# Design review: a nanobody against a DinB-like protein

The target is a bacterial DinB-like domain-containing protein, and the sequence shown may be a single domain of it. The binding site spans helices and neighbouring loops, mixing aromatic, histidine and charged side chains.

Target sequence: MPRPVAAEYAPYYGRYIDKVPDGDLLRTLEDQGRETQAVLAGLSEAKALHRYAPGTWSVKEVIGHVTDTERVFSYRALRFARGDAIALPGFDENAWVPAGSFDARSLKDLAAELDVVRRATIALFRGLDAAALARRGTASDNAVSVRAIAWIIAGHERHHVALLHERYKV

Starting nanobody (VHH): QLQLVESGGGLVQAGGSLRLSCTASGSTYDMGWFRQGPGKEREFVAVIERQDGETYYVDSVKGRFTISRDNAKNTLYLQMNSLKSEDTAVYYCAAISSQGLLFNNYWGKGTRVTVSS

A model of the two together, with the target as the first chain:
């Protein structure tokens, strides 16, 4: 699955897509999944509850947010790939993260959920042909192709994993 | 609930500078600037992230515009340098989620910037 051209997504999504290396995206999602799991496997529960400043998310909350976002974006991709172009709502992560109660779950459990979600994401996109990948829809008032959604999923994870390294010193 | 108040717009000659401000009621969102030029649709300009302060700019303003945030004052800034006639627009601040542009009720009223040649 090649990189989407700029016309396939609102410029705002460049903040995520630009972080993803060129190549086959399904391979990138597999490789990133393994890399993220390795990072999480190295963390104690105490480190997983760490917040680098007041008002920031814990490591657990960051991972829960990544998982929630992947589910929402995969749902959008499914609808648009099936030709259902009805405009879809956004979501407020600042409401969803507290509601997810991620700090009350073990990091191992959160990592296992992310792994299951990633496998479902890969299965969804692997089952799409070129016509389905080119279909477009609107979510959060932004136009986006099914292909671009796959790249946003990868880039959003890379964005947050970089945050864990740089700010949380993971 | 979220109130956004933009200021700092005006008339400036090409090559000049302006600094836009936006007072926001909360710091719980990523914040960004959008603009709407004459006869054009509203377009993304820049975003600054709540979590780490990471910034992202549309290519047409990279190196000329700087977004920043003062969390103590709940104020968002856009420093605009080396202004061009193409930068003429009404500038809006907005609350942004991780998936992009937020709900319509989170827009400010805008501030006009006119760049004369």
């Amino acid at each position: 699955m090649p990189r989407p051209v700029a016309a396939e997504y609102a410029p705002y999504y460049g903040r995520y897509i630009d972080k993803v290396p060129d190549g086959d995206l399904l391979r990138t999602l597999e490789d990133q999944g393994r890399e993220t799991q390795a990072v999480l496997a190295g963390l104690s529960e105490a480190k997983a509850l760490h917040r680098y400043a007041p008002g920031t998310w814990s490591v657990k909350e960051v991972i829960g947010h990544v998982t929630d976002t992947e589910r929402v974006f995969s749902y959008r991709a499914l609808r648009f790939a099936r030709g259902d172009a009805i405009a879809l709502p956004g979501f407020d992560e600042n409401a969803w993260v507290p509601a997810g109660s991620f700090d009350a779950r073990s990091l191992k459990d959160l990592a296992a959920e992310l792994d299951v979600v990633r496998r479902a994401t890969i299965a969804l996109f692997r089952g799409l042909d070129a016509a389905a990948l080119a279909r477009r829809g609107t979510a959060s008032d932004n136009a986006v192709s099914v292909r671009a959604i796959a790249w946003i999923i990868a880039g959003h994870e890379r964005h947050h994993v970089a945050l864990l390294h740089e700010r949380y010193k993971v | 609930q979220l109130q956004l108040v933009e200021s700092g717009g005006g008339l400036v000659q090409a090559g000049g500078s302006l600094r836009l401000s936006c007072t926001a009621s909360g710091s719980t969102y990523d914040m960004g600037w959008f603009r709407q030029g004459p006869g054009k649709e509203r377009e993304f300009v820049a975003v600054i992230e709540r979590q780490d302060g990471e910034t992202y700019y549309v290519d047409s303003v990279k190196g000329r515009f700087t977004i920043s945030r003062d969390n103590a004052k709940n104020t968002l800034y856009l420093q605009m340098n080396s202004l061009k006639s193409e930068d003429t627009a009404v500038y809006y601040c907005a609350a942004i989620s991780s998936q992009g542009l937020l709900f319509n009720n989170y827009w400010g009223k805008g501030t006009r910037v006119t760049v004369s040649s």

All structures and binding effects here are computed, and none is measured. Residues are numbered sequentially along each chain, not by an antibody scheme. Each variant is made from and compared with the reference, the best design so far.

## Binder positions 29 and 30, near target D92 and R15

With Y29N+D30Y, the binder is expected to bind less tightly than the starting design. Binder Y29 rests against target D92 and hydrogen-bonds to it, whereas N29 only grazes target W57 and N94. Binder Y30 lies along target R15 and bonds to H159, but R15 loses its salt bridges to binder D30 and E49. Either mutation could be responsible, and neither is kept.

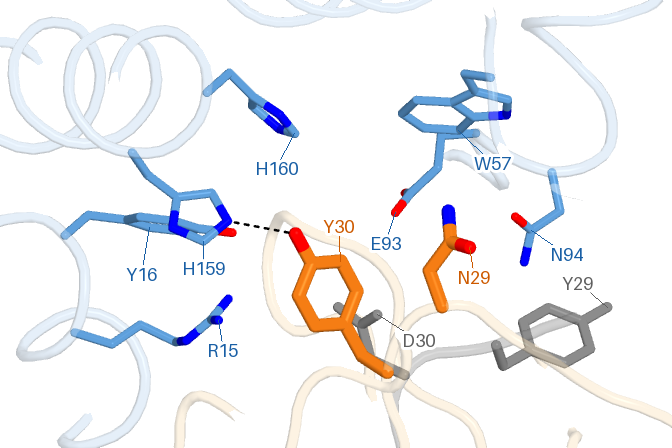
Y29N+D30Y near target R15, W57, N94 and H159, with old side chains gray, new ones orange and target residues blue. Each close-up shows one of several predicted models, with close polar atoms joined by dashes; the discussion ignores those that don't recur across predictions.

The D30S variant's predicted affinity is about the same as the reference's. Serine makes no steady contact, giving up both the salt bridge to target R15 and a like-charge approach to target E93. The lost attraction and the relieved repulsion may cancel. The reference keeps D30.

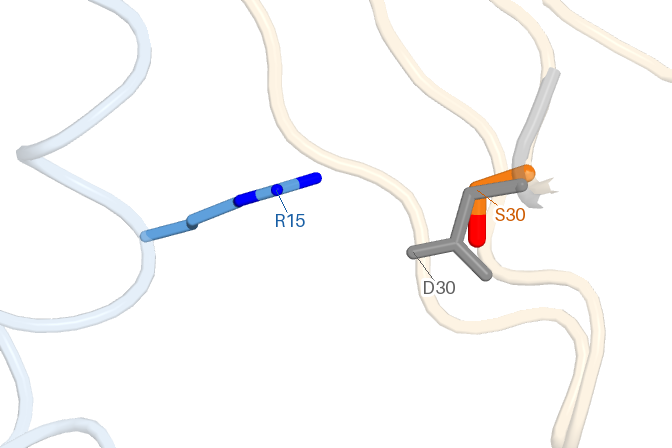
D30S beside target R15.

## Binder position 99 and the pocket around target F73

Modelling suggests that the binder loses affinity upon Q99Y. Binder Q99 touches target F73, R76, G90 and F91 and hydrogen-bonds to the F91 backbone. Tyrosine reaches target T69, E93 and H156 and bonds to H65, but this apparently does not repay losing R76 and the F91 backbone bond.

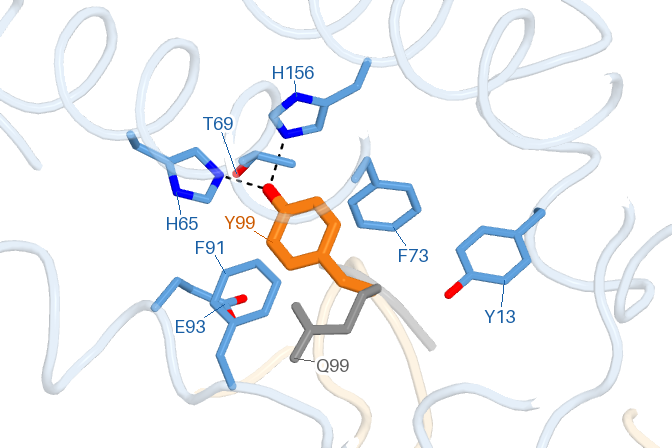
Q99Y among target H65, T69, F73, F91 and H156.

With Q99D in place, the binder is predicted to outbind the reference. Aspartate keeps the hydrogen bonds to target Y13 and the F91 backbone, adds one to S140, and forms a salt bridge with R76. Pairing a carboxylate with that arginine is the likely source of the gain. This variant becomes the reference.

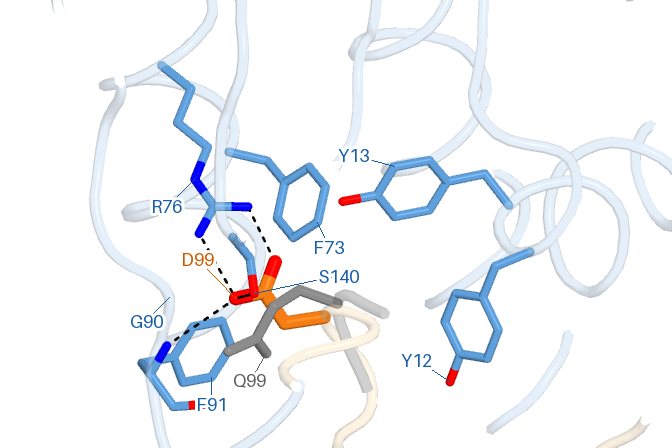
Q99D with target Y13, R76, F91 and S140.

For the D99W variant, computed affinity falls sharply. The indole meets target Y13, T69, F73, F91 and H156, but the R76 salt bridge and the F91 backbone bond disappear. Its bulk may add to the cost of losing these polar partners.

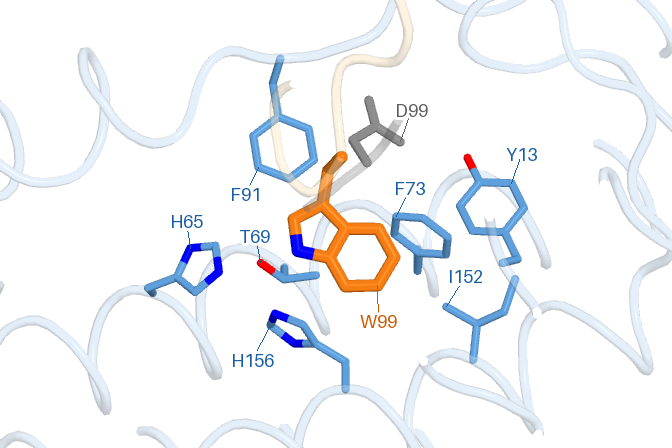
D99W among target Y13, T69, F73, F91 and H156.

The D99L form performs worse than the reference in the predictions. Leucine keeps the main-chain bond to target Y13 and sits against T69, F73, F91 and H156. Although smaller than tryptophan, it still replaces neither the charge nor the side-chain hydrogen bonds of aspartate.

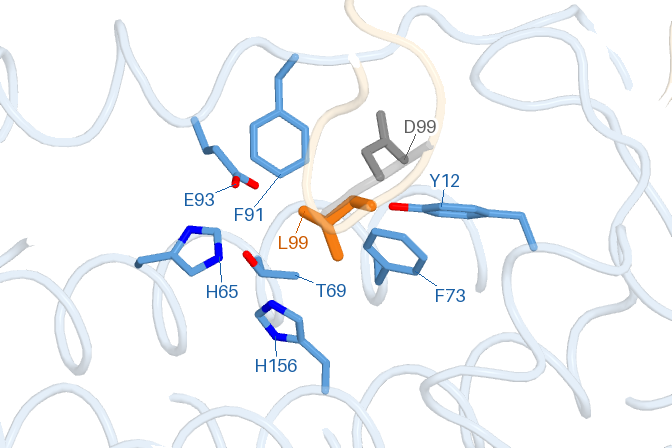
D99L with target T69, F73, F91 and H156.

With D99I, binding is also expected to weaken. Isoleucine has the same target partners as leucine and likewise loses R76. Moving the branch point brings no rescue, which suggests that the missing polarity matters more than shape. Binder D99 stays.

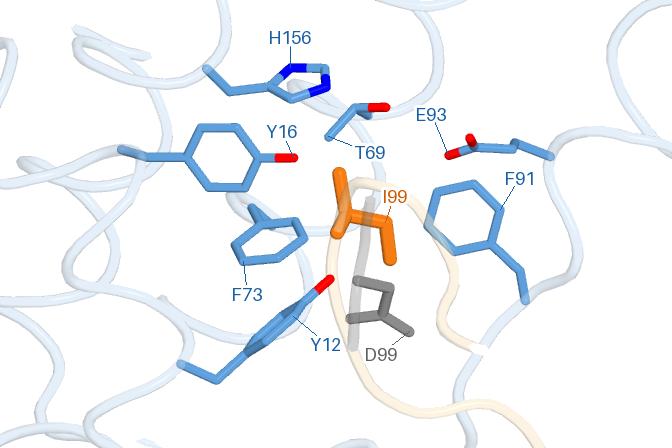
D99I beside target T69, F73, F91 and H156.

## Binder positions 56 and 98, near target R15 and E93

The Y56W variant's modelled affinity is lower than the reference's. Binder Y56 lies over target G14 and R15 and hydrogen-bonds to D18. Tryptophan touches these same residues without making that bond, and seems to fit this helix surface less well.

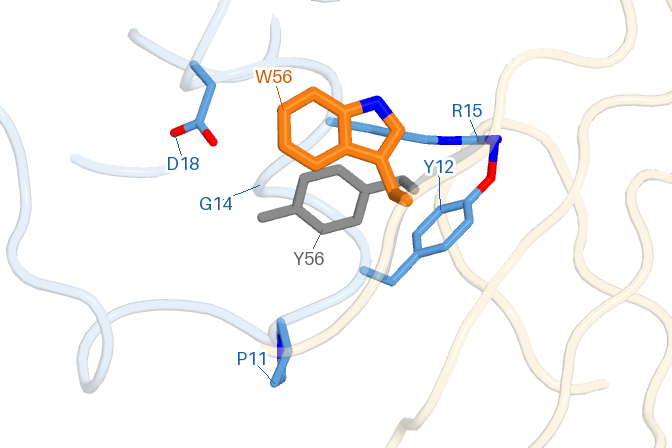
Y56W against target G14, R15 and D18.

Modelling suggests a large loss of affinity upon Y56N+S98T. In the reference, binder Y56 covers the helix at target G14 and R15, while binder S98 hydrogen-bonds to target Y16, H65 and E93. The variant cannot be placed reliably on the target, so its contacts cannot explain the loss or assign it to either mutation.

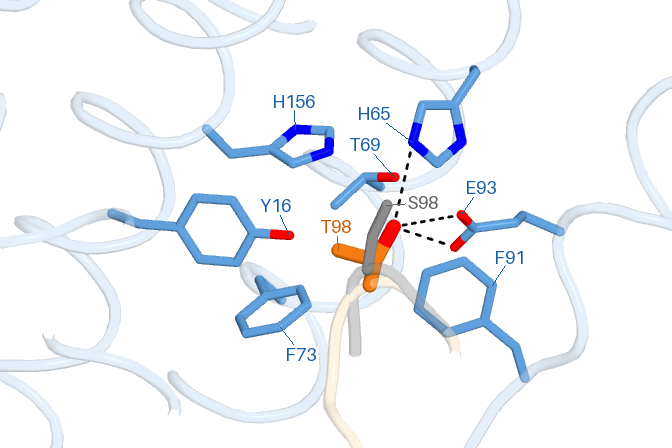
The S98T mutation with target Y16, H65, E93 and H156.

## Binder positions 51, 52 and 103, near target Y52 and F91

With Q51V in place, the binder is predicted to roughly match the reference. Binder Q51 touches target L163 and bonds through its backbone to target Y52, whereas valine simply leans against Y52. The exchange looks about even, and the reference keeps Q51.

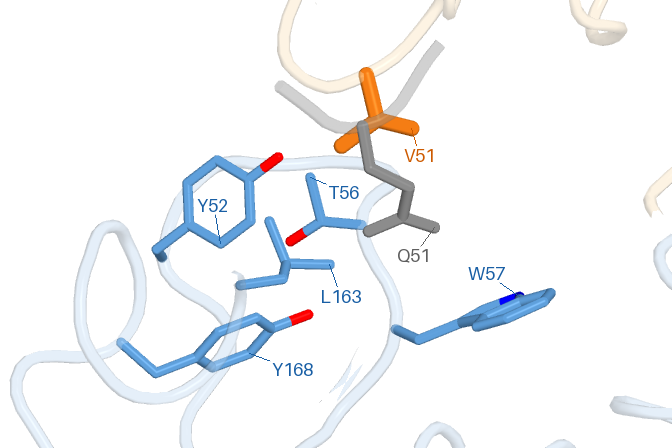
Q51V near target Y52, W57 and L163.

For the D52G+F103P variant, predicted affinity rises. Glycine gives up binder D52's packing with target L163 and R167, but removes a negative charge near target E166. Its backbone still bonds to target R167 and now also to Y52, which binder Q51 releases.

Binder P103 meets target G90 and F91, where F103 touched D92, and binder S97 gains a bond to the target F91 backbone. Relieved repulsion and a better-seated loop are both plausible, but neither mutation is tested alone. Both enter the reference, alongside Q99D.

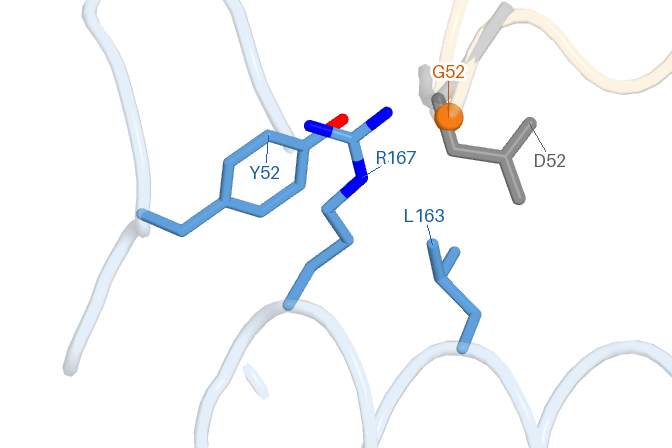
The D52G mutation with target Y52, L163 and R167.

## Binder position 56 and the target helix from G14 to K19

The Y56D form performs far worse than the reference in the model. Aspartate forms salt bridges with target R15 and K19 but loses tyrosine's contacts with G14 and D18. The pose shifts, and binder T28 and Y29 lose their hydrogen bonds to target N94 and D92. Complementary charge apparently cannot replace the ring's fit.

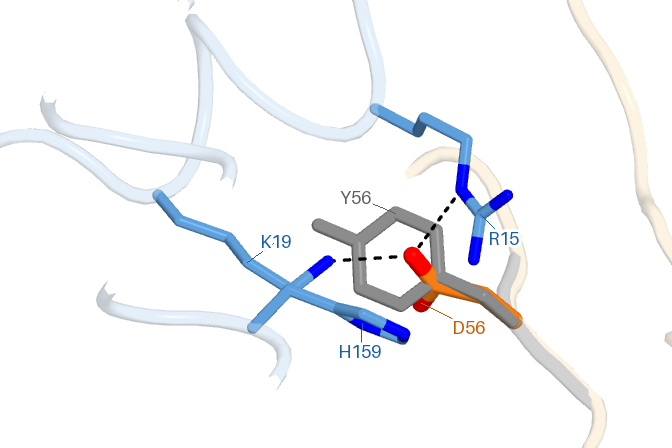
Y56D near target R15, K19 and H159, with the old binder laid onto the new pose.

With Y56N alone, the binder is expected to bind far less tightly. The short amide touches only target R15, leaving G14 and D18 behind. This mutation could therefore account for the earlier Y56N+S98T result, although the reference has changed and the effect of S98T remains unknown.

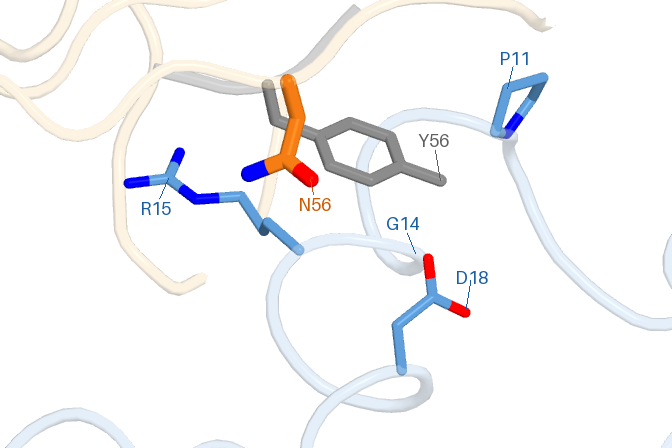
Y56N beside target G14, R15 and D18.

Made on the current reference, Y56W again has lower predicted affinity. This time tryptophan does hydrogen-bond to target D18, and it covers P11 as well as G14 and R15. The contacts do not explain this loss, and the D18 bond alone cannot account for tyrosine's advantage. Binder Y56 stays.

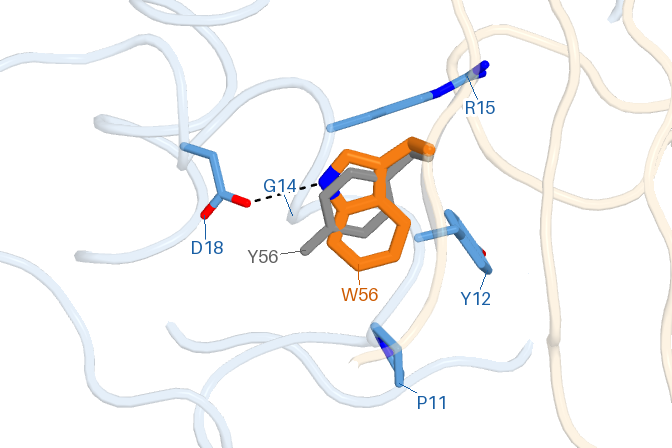
Y56W with target P11, G14, R15 and D18.

## The binder loops around target E93

Modelling suggests that the binder loses much of its affinity upon D30L+D99N. Binder L30 touches target R15 without a salt bridge. Binder N99 bonds to target T69 and E93 but loses R76 and the F91 backbone bond. Binder T28 and Y29 also lose their hydrogen bonds. The tolerance of D30S casts suspicion on D99N, but leucine may carry its own cost, and the two are not separated.

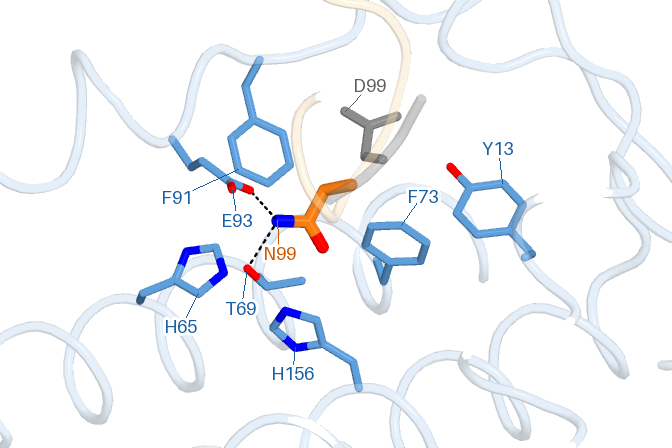
The D99N mutation among target T69, F73, F91 and E93.

With Q51N in place, the binder is predicted to outbind the reference. Binder Q51 touches target W57 in this background, while the shorter asparagine sits against target Y52 and hydrogen-bonds to it. Nearby, binder R50 gains a salt bridge to target E93 and a bond to N94. Binder E54 takes over the bond to target H159 from binder E49, which also loses its salt bridge to target R15. The gain may come from this wider rearrangement, and Q51N is carried forward.

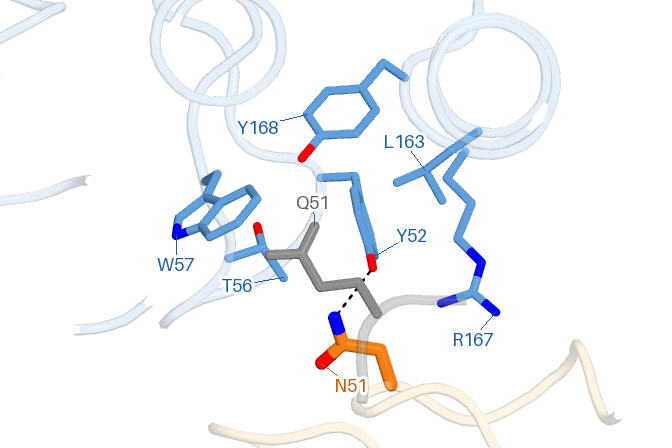
Q51N near target Y52, T56, W57 and L163.

For the S97W+S98H variant, computed affinity falls. Binder W97 spreads over target G90, F91 and D92 but loses serine's bond to the F91 backbone. Binder H98 keeps a bond to target H65 and adds H160, while losing the side-chain bonds to E93 and H156. Binder L102 and P103 lose their contacts with the stretch that W97 now covers, which suggests crowding. Neither mutation is isolated, and neither is kept.

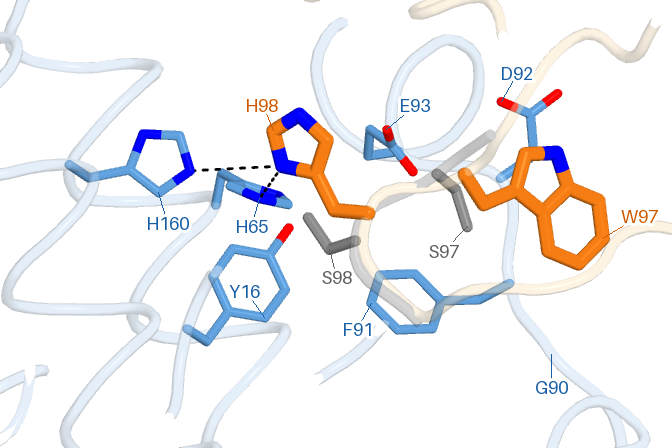
S97W+S98H with target H65, G90, F91, D92, E93 and H160.

## The whole interface

The best design carries Q51N+D52G+Q99D+F103P. It is predicted to bind far better than the starting nanobody, and its interface is modelled with confidence.

Final sequence: QLQLVESGGGLVQAGGSLRLSCTASGSTYDMGWFRQGPGKEREFVAVIERNGGETYYVDSVKGRFTISRDNAKNTLYLQMNSLKSEDTAVYYCAAISSDGLLPNNYWGKGTRVTVSS

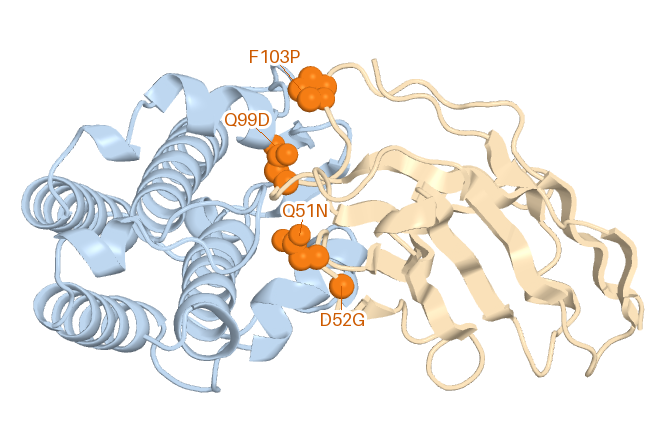
The final complex, with the target pale blue, the binder pale orange and side chains that differ from the start as orange spheres.

The predictions point most clearly to binder positions 99 and 56. At 99 they favor aspartate, which pairs with target R76 and bonds to the F91 backbone, despite the aromatic surroundings. At 56 they favor tyrosine, lying over target G14 and R15 and bonding to D18.

Around these, they favor asparagine at binder 51 against target Y52, and glycine at binder 52 together with proline at 103. Small serines at binder 97 and 98, bonding to target F91, H65, E93 and H156, fare better than the bulky pair tried. Binder 30 tolerates serine, while binder Y29 is best retained on the limited evidence of one double mutation.

The predictions argue against aromatic or aliphatic side chains at binder 99, and against tryptophan or short polar residues at 56. On this target, added hydrophobic contact or a new salt bridge tends not to pay when it displaces interactions that already fit.